# Nanobody mutations against DinB

The nanobody covers a patch of damage-inducible protein DinB made largely of two helical stretches and the short loop between them. Glutamates sit there alongside methionines and aromatic side chains.

Target sequence: MIESVFKHIDVAVTSLIDICDQLSEEDLALTPIEGKRSVGELLSHLSLICRADVYISEGATEEEMTMFYEMNHPRTLSEVKQSLAENRMYLYQRYRQFNTEELLKVTDSYWGASYSRLEWLLEMMGHIYHHRGQLYTMLTLEGIEPGVVLFA

Starting nanobody: EVQLVESGGGLVQPGGSLRLSCAASGFPFSPFAVAWYRQAPGKGRELVAGIFLKVVTEYADSVKGRFTISRDNAKNTLYLQMNSLRPEDTAVYYCAAYDRVYDSSGKRYSYWGQGTLVTVSS

Computed backbone of the complex, before any changes:
């Protein structure tokens, strides 16, 4: 059941690692959209989604998530790639433990969204793809064409 | 009213160890997040370690593998075991506790201790 969702999460994570391989550390400072995240800030955020959204789905408060992001802020391409891989594995290990009843259990985010754990997993996949699209647009605005496979 | 009192600070040589304690009183007490912060001279306060979701521990990159946060809910006490101390760890260490209750401005209700000084010097 969850394996079908993880197939697509893995496409997203693998493509993000491949994008990182096409960048230099200088590119992380690029801020093509005024008042928005830099490329590096967006990559850092992307690399944390799999772990952060598990915490949110398990009842983390806004303050706890602020503390999490203060403690977890990959700053280099190597750190981002390691974080992408580690947090994807964390998400899988967490979800492989759930039986069907547990997957259907509803939990609430600190901002009031209510989803089953299975729906949270779909939200996490959508969350990663949303920001990958944002990242690719930002790179395009800077004249960077990563040339990676986005859909396998 | 919750009061937090840190203890266990002091002077230690590089490579040494210290254990900080934070005693909570003024019940009822059951914050769902607790943390250690530190503030070095001339710098801002930084988060060192936290416990949230009752059991999840997280650490700043600078202290991972050297520091261990723990708590004993029966004693209302938070601990920070600090090993392999470095001069860069010199700071006033503060304990903090965050309740689920939000005030009228939407901010989380929080409690802070007065701090305990840790000096790492030869």
């Amino acid at each position: 059941m969850i394996e079908s969702v993880f197939k697509h999460i893995d496409v997203a994570v693998t493509s993000l690692i491949d994008i990182c391989d096409q960048l230099s550390e200088e590119d992380l400072a690029l801020t093509p959209i005024e008042g928005k995240r830099s490329v590096g800030e967006l990559l850092s955020h992307l690399s944390l989604i799999c772990r952060a959204d598990v915490y949110i789905s398990e009842g983390a408060t806004e303050e706890e998530m602020t503390m999490f992001y203060e403690m977890n802020h990959p700053r280099t391409l190597s750190e981002v790639k390691q974080s992408l891989a580690e947090n994807r594995m964390y998400l899988y290990q967490r979800y492989r433990q759930f039986n069907t009843e547990e997957l259907l259990k509803v939990t609430d985010s600190y901002w009031g969204a209510s989803y089953s754990r299975l729906e949270w997993l779909l939200e996490m996949m959508g969350h990663i793809y949303h920001h990958r699209g944002q990242l690719y647009t930002m790179l395009t605005l800077e004249g960077i064409e990563p040339g990676v496979v986005l859909f396998a | 009213e919750v009061q937090l009192v840190e203890s266990g600070g002091g002077l230690v040589q590089p490579g040494g160890s210290l254990r900080l304690s934070c005693a909570a009183s003024g019940f009822p007490f059951s914050p769902f997040a607790v943390a250690w912060y530190r503030q070095a001279p001339g710098k801002g306060r930084e988060l060192v370690a936290g416990i949230f979701l009752k059991v999840v521990t997280e650490y700043a990159d600078s202290v991972k593998g050297r520091f261990t946060i723990s708590r004993d809910n029966a004693k209302n006490t938070l601990y920070l075991q600090m090993n392999s101390l470095r001069p860069e760890d010199t700071a006033v260490y503060y304990c903090a506790a965050y309740d689920r209750v939000y005030d009228s401005s939407g901010k989380r209700y929080s409690y802070w201790g007065q701090g305990t000084l840790v000096t790492v010097s030869s």

All structures here are modeled, so every effect on binding is a prediction and not a measurement. Numbering is sequential along each chain and follows no antibody scheme. Each candidate is compared with the parent sequence, the best design so far.

## F52L+K54G

Here is the call for F52L+K54G: predicted binding is sharply up. The starting nanobody has no reliable placement, whereas this candidate settles with CDR2's L52 against target E64 and M67, and G54 grazing E64. Smaller side chains may let the loop fit, though neither mutation is tested alone. Both enter the parent sequence.

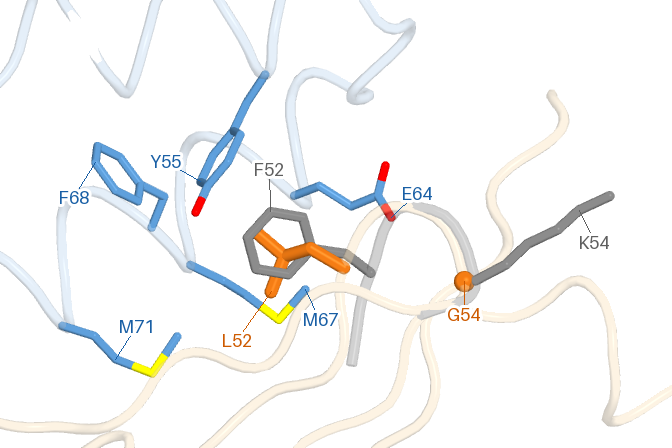
F52L+K54G near target Y55, E64, M67, F68 and M71, with old side chains gray, new ones orange and target residues blue. Dashes in these pictures mark polar contacts in a single prediction; only those that persist from model to model count as bonds in the text.

## P31R

The short version for P31R: likely better binding. Neither residue at this CDR1 position keeps steady contact with DinB, and binder R100 stops packing against target T61, so the contacts do not explain the gain. R31 is carried forward.

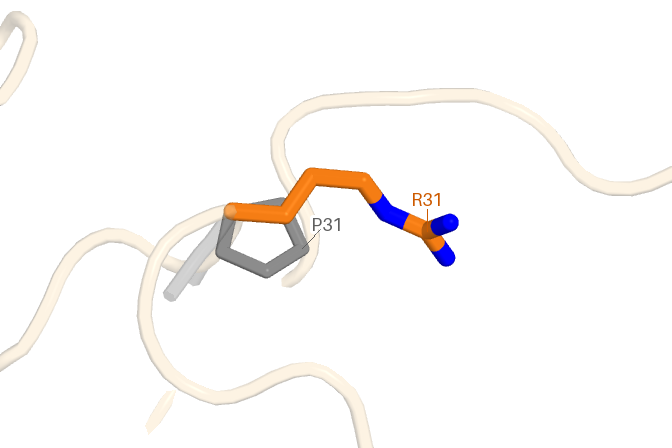
P31R, with no target residue close enough to draw.

## R100S

It seems that R100S, placed in the parent sequence, is very unfavorable to predicted binding. In CDR3, R100 hydrogen-bonds to the target's G59 backbone and lies against E64, forming a salt bridge. Serine only brushes target T61, probably lacking both the reach and the charge. R100 stays.

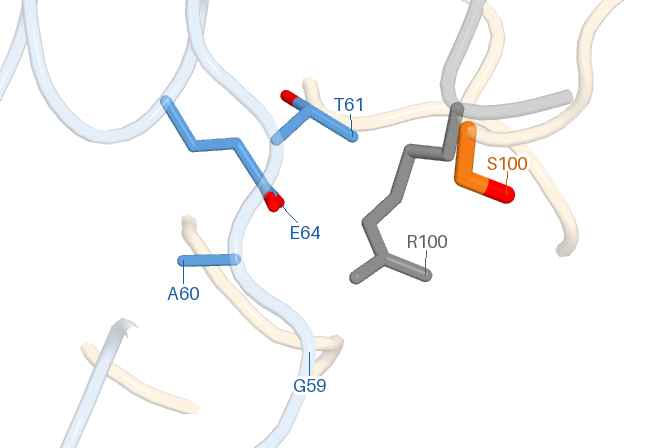
R100S beside target G59, A60, T61 and E64.

## A35W+E58V

Next comes A35W+E58V. Predicted call: greatly reduces binding. In CDR1, A35 grazes target M67, while W35 presses against E64 and M67. Binder E58, in CDR2, hydrogen-bonds to target Y55 and N72 and rests on Y55, F68 and M71; valine keeps only M71. That loss may outweigh the added packing, and the pair is dropped.

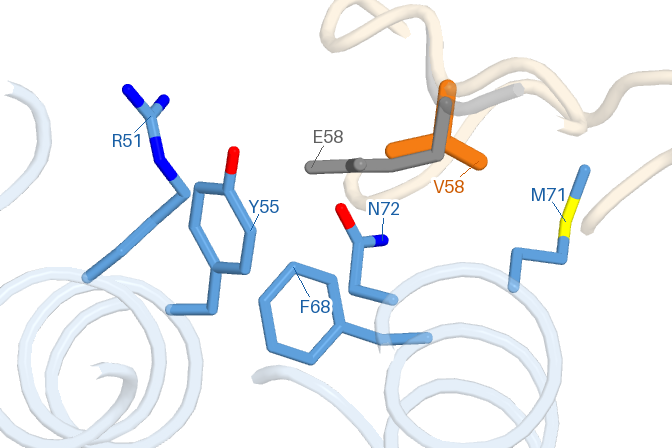
E58V beside target R51, Y55, F68, M71 and N72.

## Y59I+R100H

Here is the call for Y59I+R100H: predicted binding is far down, with no dependable pose. CDR2's Y59 only skims target M71, whereas binder R100 holds target G59 and E64. The shorter, mostly neutral histidine is the likelier cause, given R100S. Neither mutation is kept.

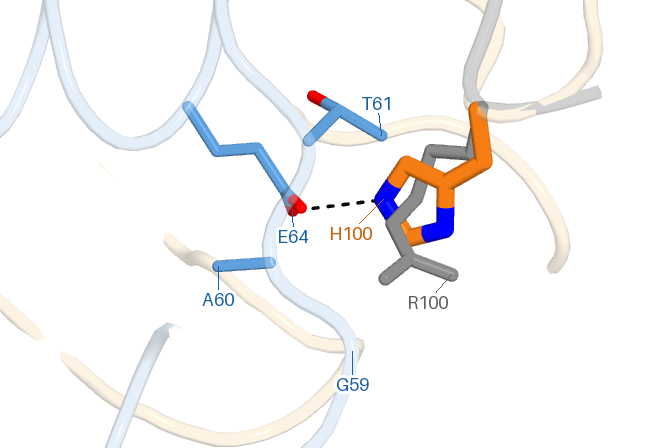
R100H beside target G59, A60, T61 and E64.

## G50I+L52K

The short version for G50I+L52K: likely much worse binding. In the parent's CDR2, G50 just reaches target M71 and L52 rests on E64; the candidate has no clear placement. Isoleucine may crowd the interface, or lysine may be costly to bury. The parent sequence stands.

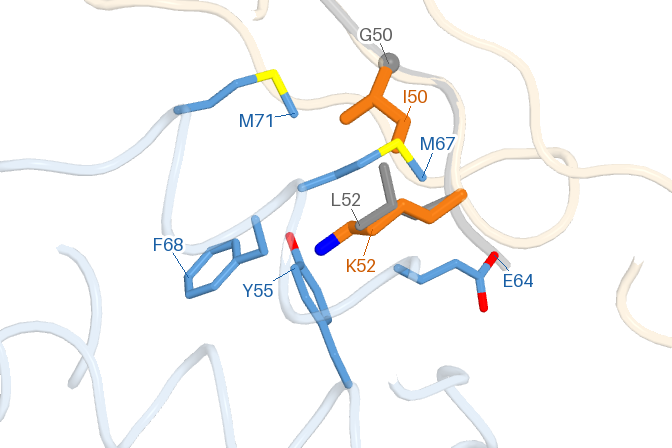
G50I+L52K laid onto the parent's pose, near target Y55, E64, M67, F68 and M71.

## L52F+L53W

In the parent sequence, L52F+L53W seems strongly unfavorable to modeled binding. CDR2's L53 nestles among target Y55, E58, G59 and A60, its backbone hydrogen-bonding to E64, which binder L52 also touches. With two aromatics, perhaps too bulky here, no convincing pose remains. Both leucines stay.

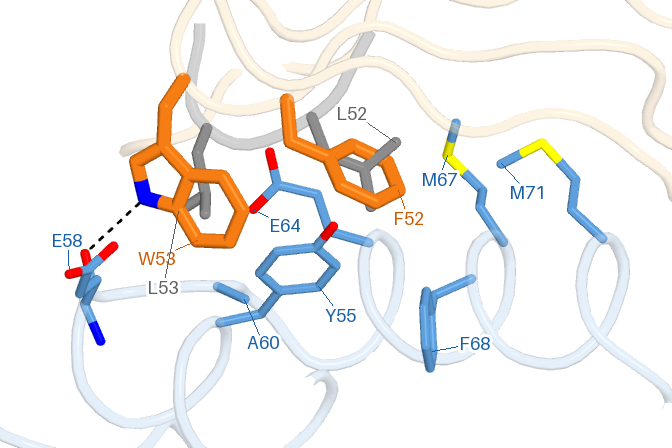
L52F+L53W near target Y55, E58, A60, E64, M67, F68 and M71.

## G50E+Y98F

Today's candidate is G50E+Y98F. Predicted call: greatly reduces binding. The placement becomes uncertain. Glutamate adds bulk and charge where binder G50 grazes target M71, while CDR3's Y98, which lies against target E63 and M67, loses its hydroxyl. The effects cannot be separated, and both are discarded.

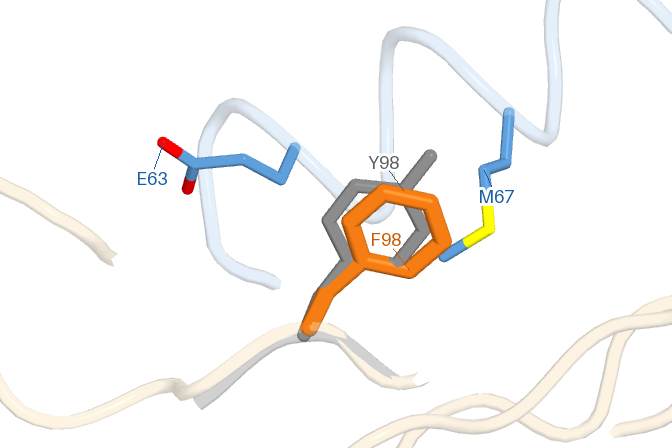
Y98F laid onto the parent's pose, beside target E63 and M67.

## A33S

Here is the call for A33S: predicted binding is about flat. Both residues at this CDR1 position sit against target E64, and the hydroxyl appears to add nothing. A33 stays.

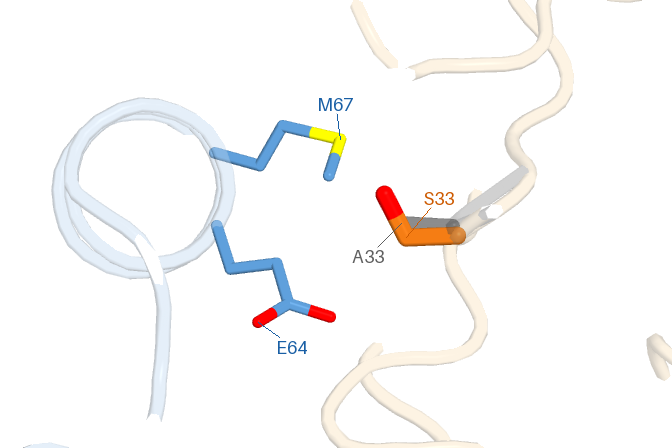
A33S beside target E64 and M67.

## L53F+R100H

The short version for L53F+R100H: much worse binding is expected. Both parent residues engage target G59 and E64, and without them no trustworthy pose emerges. A crowding ring, a lost salt bridge or both could be responsible. The parent sequence is unchanged.

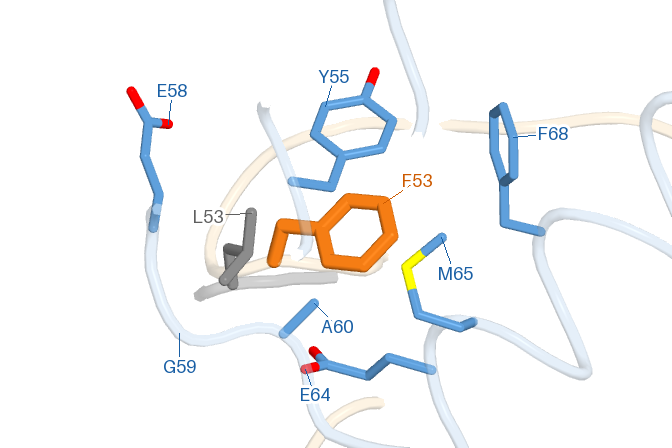
L53F among target Y55, E58, G59, A60, E64, M65 and F68.

## E58L

It seems that E58L is very unfavorable to the parent's computed binding. Leucine still meets target F68 and M71, and binder A60 gains contact with M71, but the packing on target Y55 and the hydrogen bonds to Y55 and N72 vanish. Hydrophobic contact apparently cannot replace them, so the glutamate stays.

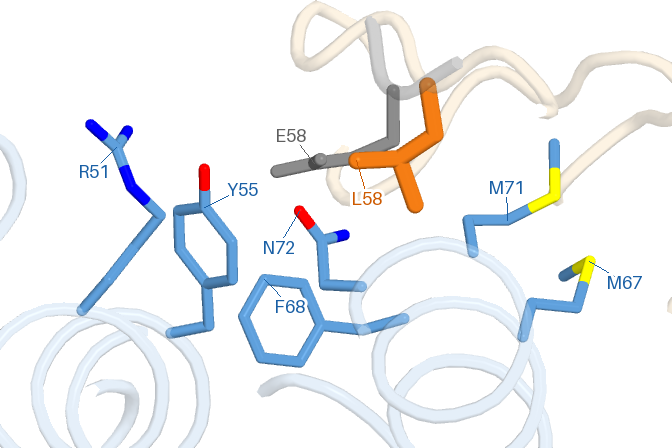
E58L beside target R51, Y55, M67, F68, M71 and N72.

## L53K

Next comes L53K. Predicted call: greatly reduces binding. Leucine's fit against target Y55, E58, G59 and A60 gives way to an unresolved pose. Despite nearby glutamates, this niche seems to prefer a compact, nonpolar side chain. L53 stays.

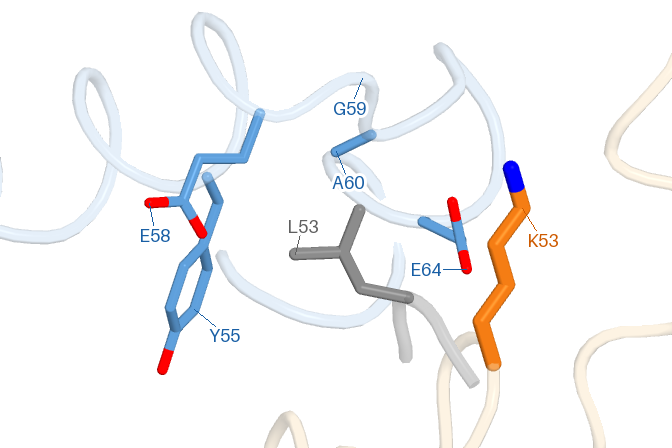
L53K laid onto the parent's pose, among target Y55, E58, G59, A60 and E64.

## A35R+Y98F

Here is the call for A35R+Y98F: predicted binding is steeply down. The parent's A35 skims target M67 and its Y98 leans on E63 and M67, but the candidate finds no reliable placement. Arginine may not fit, though Y98F could also contribute. Neither is retained.

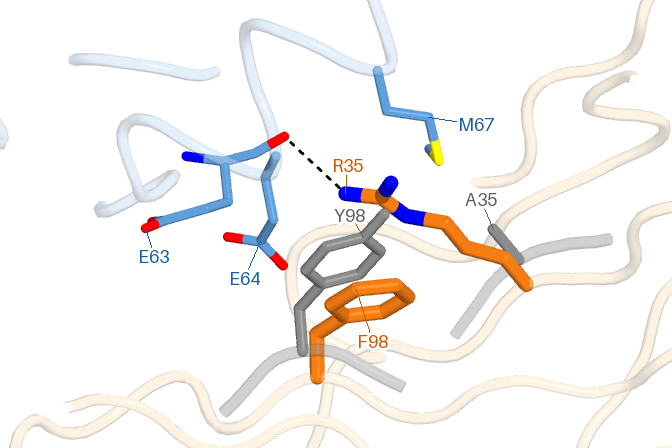
A35R+Y98F near target E63, E64 and M67.

## E58M+R100V

The short version for E58M+R100V: much worse binding is expected. Nonpolar side chains cannot reproduce binder E58's hydrogen bonds to target Y55 and N72 or R100's salt bridge to target E64, which may be why no credible pose remains. The pair is dropped.

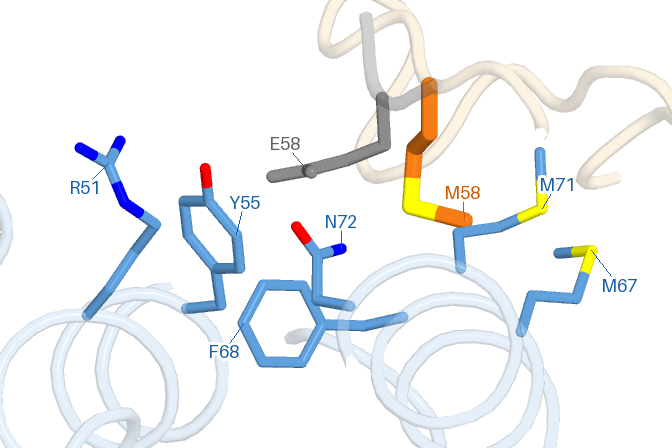
E58M beside target R51, Y55, M67, F68, M71 and N72.

## Y98V+R108S

It seems that Y98V+R108S, placed in the parent sequence, is favorable to predicted binding. In CDR3, V98 keeps contact with target E63 but gives up M67. Binder R108's packing on target T61 and salt bridge to E63 become simple contact between S108 and E63. Meanwhile, binder Y102 newly rests on target T61 and hydrogen-bonds to E63 and the E62 backbone. The smaller residues may make room for Y102, though neither earns the credit alone. Both are carried forward.

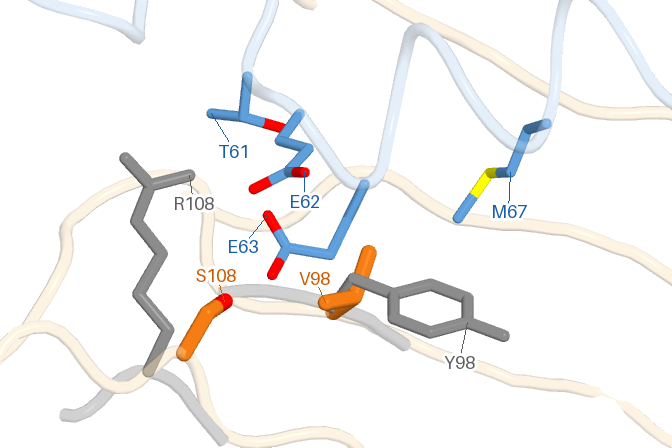
Y98V+R108S near target T61, E62, E63 and M67.

## What DinB wants from a binder

The best design overall carries P31R+F52L+K54G+Y98V+R108S. Its interface is confidently modeled, and its predicted binding is far better than the start's.

Final sequence: EVQLVESGGGLVQPGGSLRLSCAASGFPFSRFAVAWYRQAPGKGRELVAGILLGVVTEYADSVKGRFTISRDNAKNTLYLQMNSLRPEDTAVYYCAAVDRVYDSSGKSYSYWGQGTLVTVSS

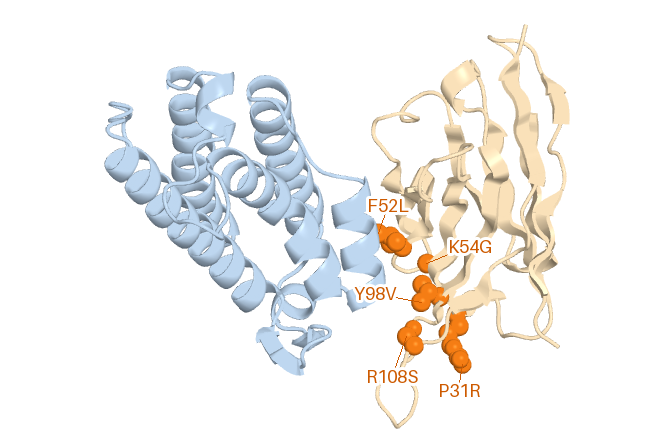
The final complex, target pale blue and binder pale orange, with side chains that differ from the start as orange spheres.

The predictions favor two polar anchors on the binder: glutamate at 58 for target Y55 and N72, and arginine at 100 for target G59 and E64. They also favor leucines at 52 and 53, with binder L47 and V56 extending the nonpolar contact over target M67, M71 and Y55. Smaller residues at 98 and 108, taken together, accompany Y102's hold on target T61 through E63.

They disfavor replacing either anchor or putting lysine at 53. Aromatics at 52 or 53 and large residues at 35 or 50 also look worth avoiding, although that evidence comes only from paired mutations.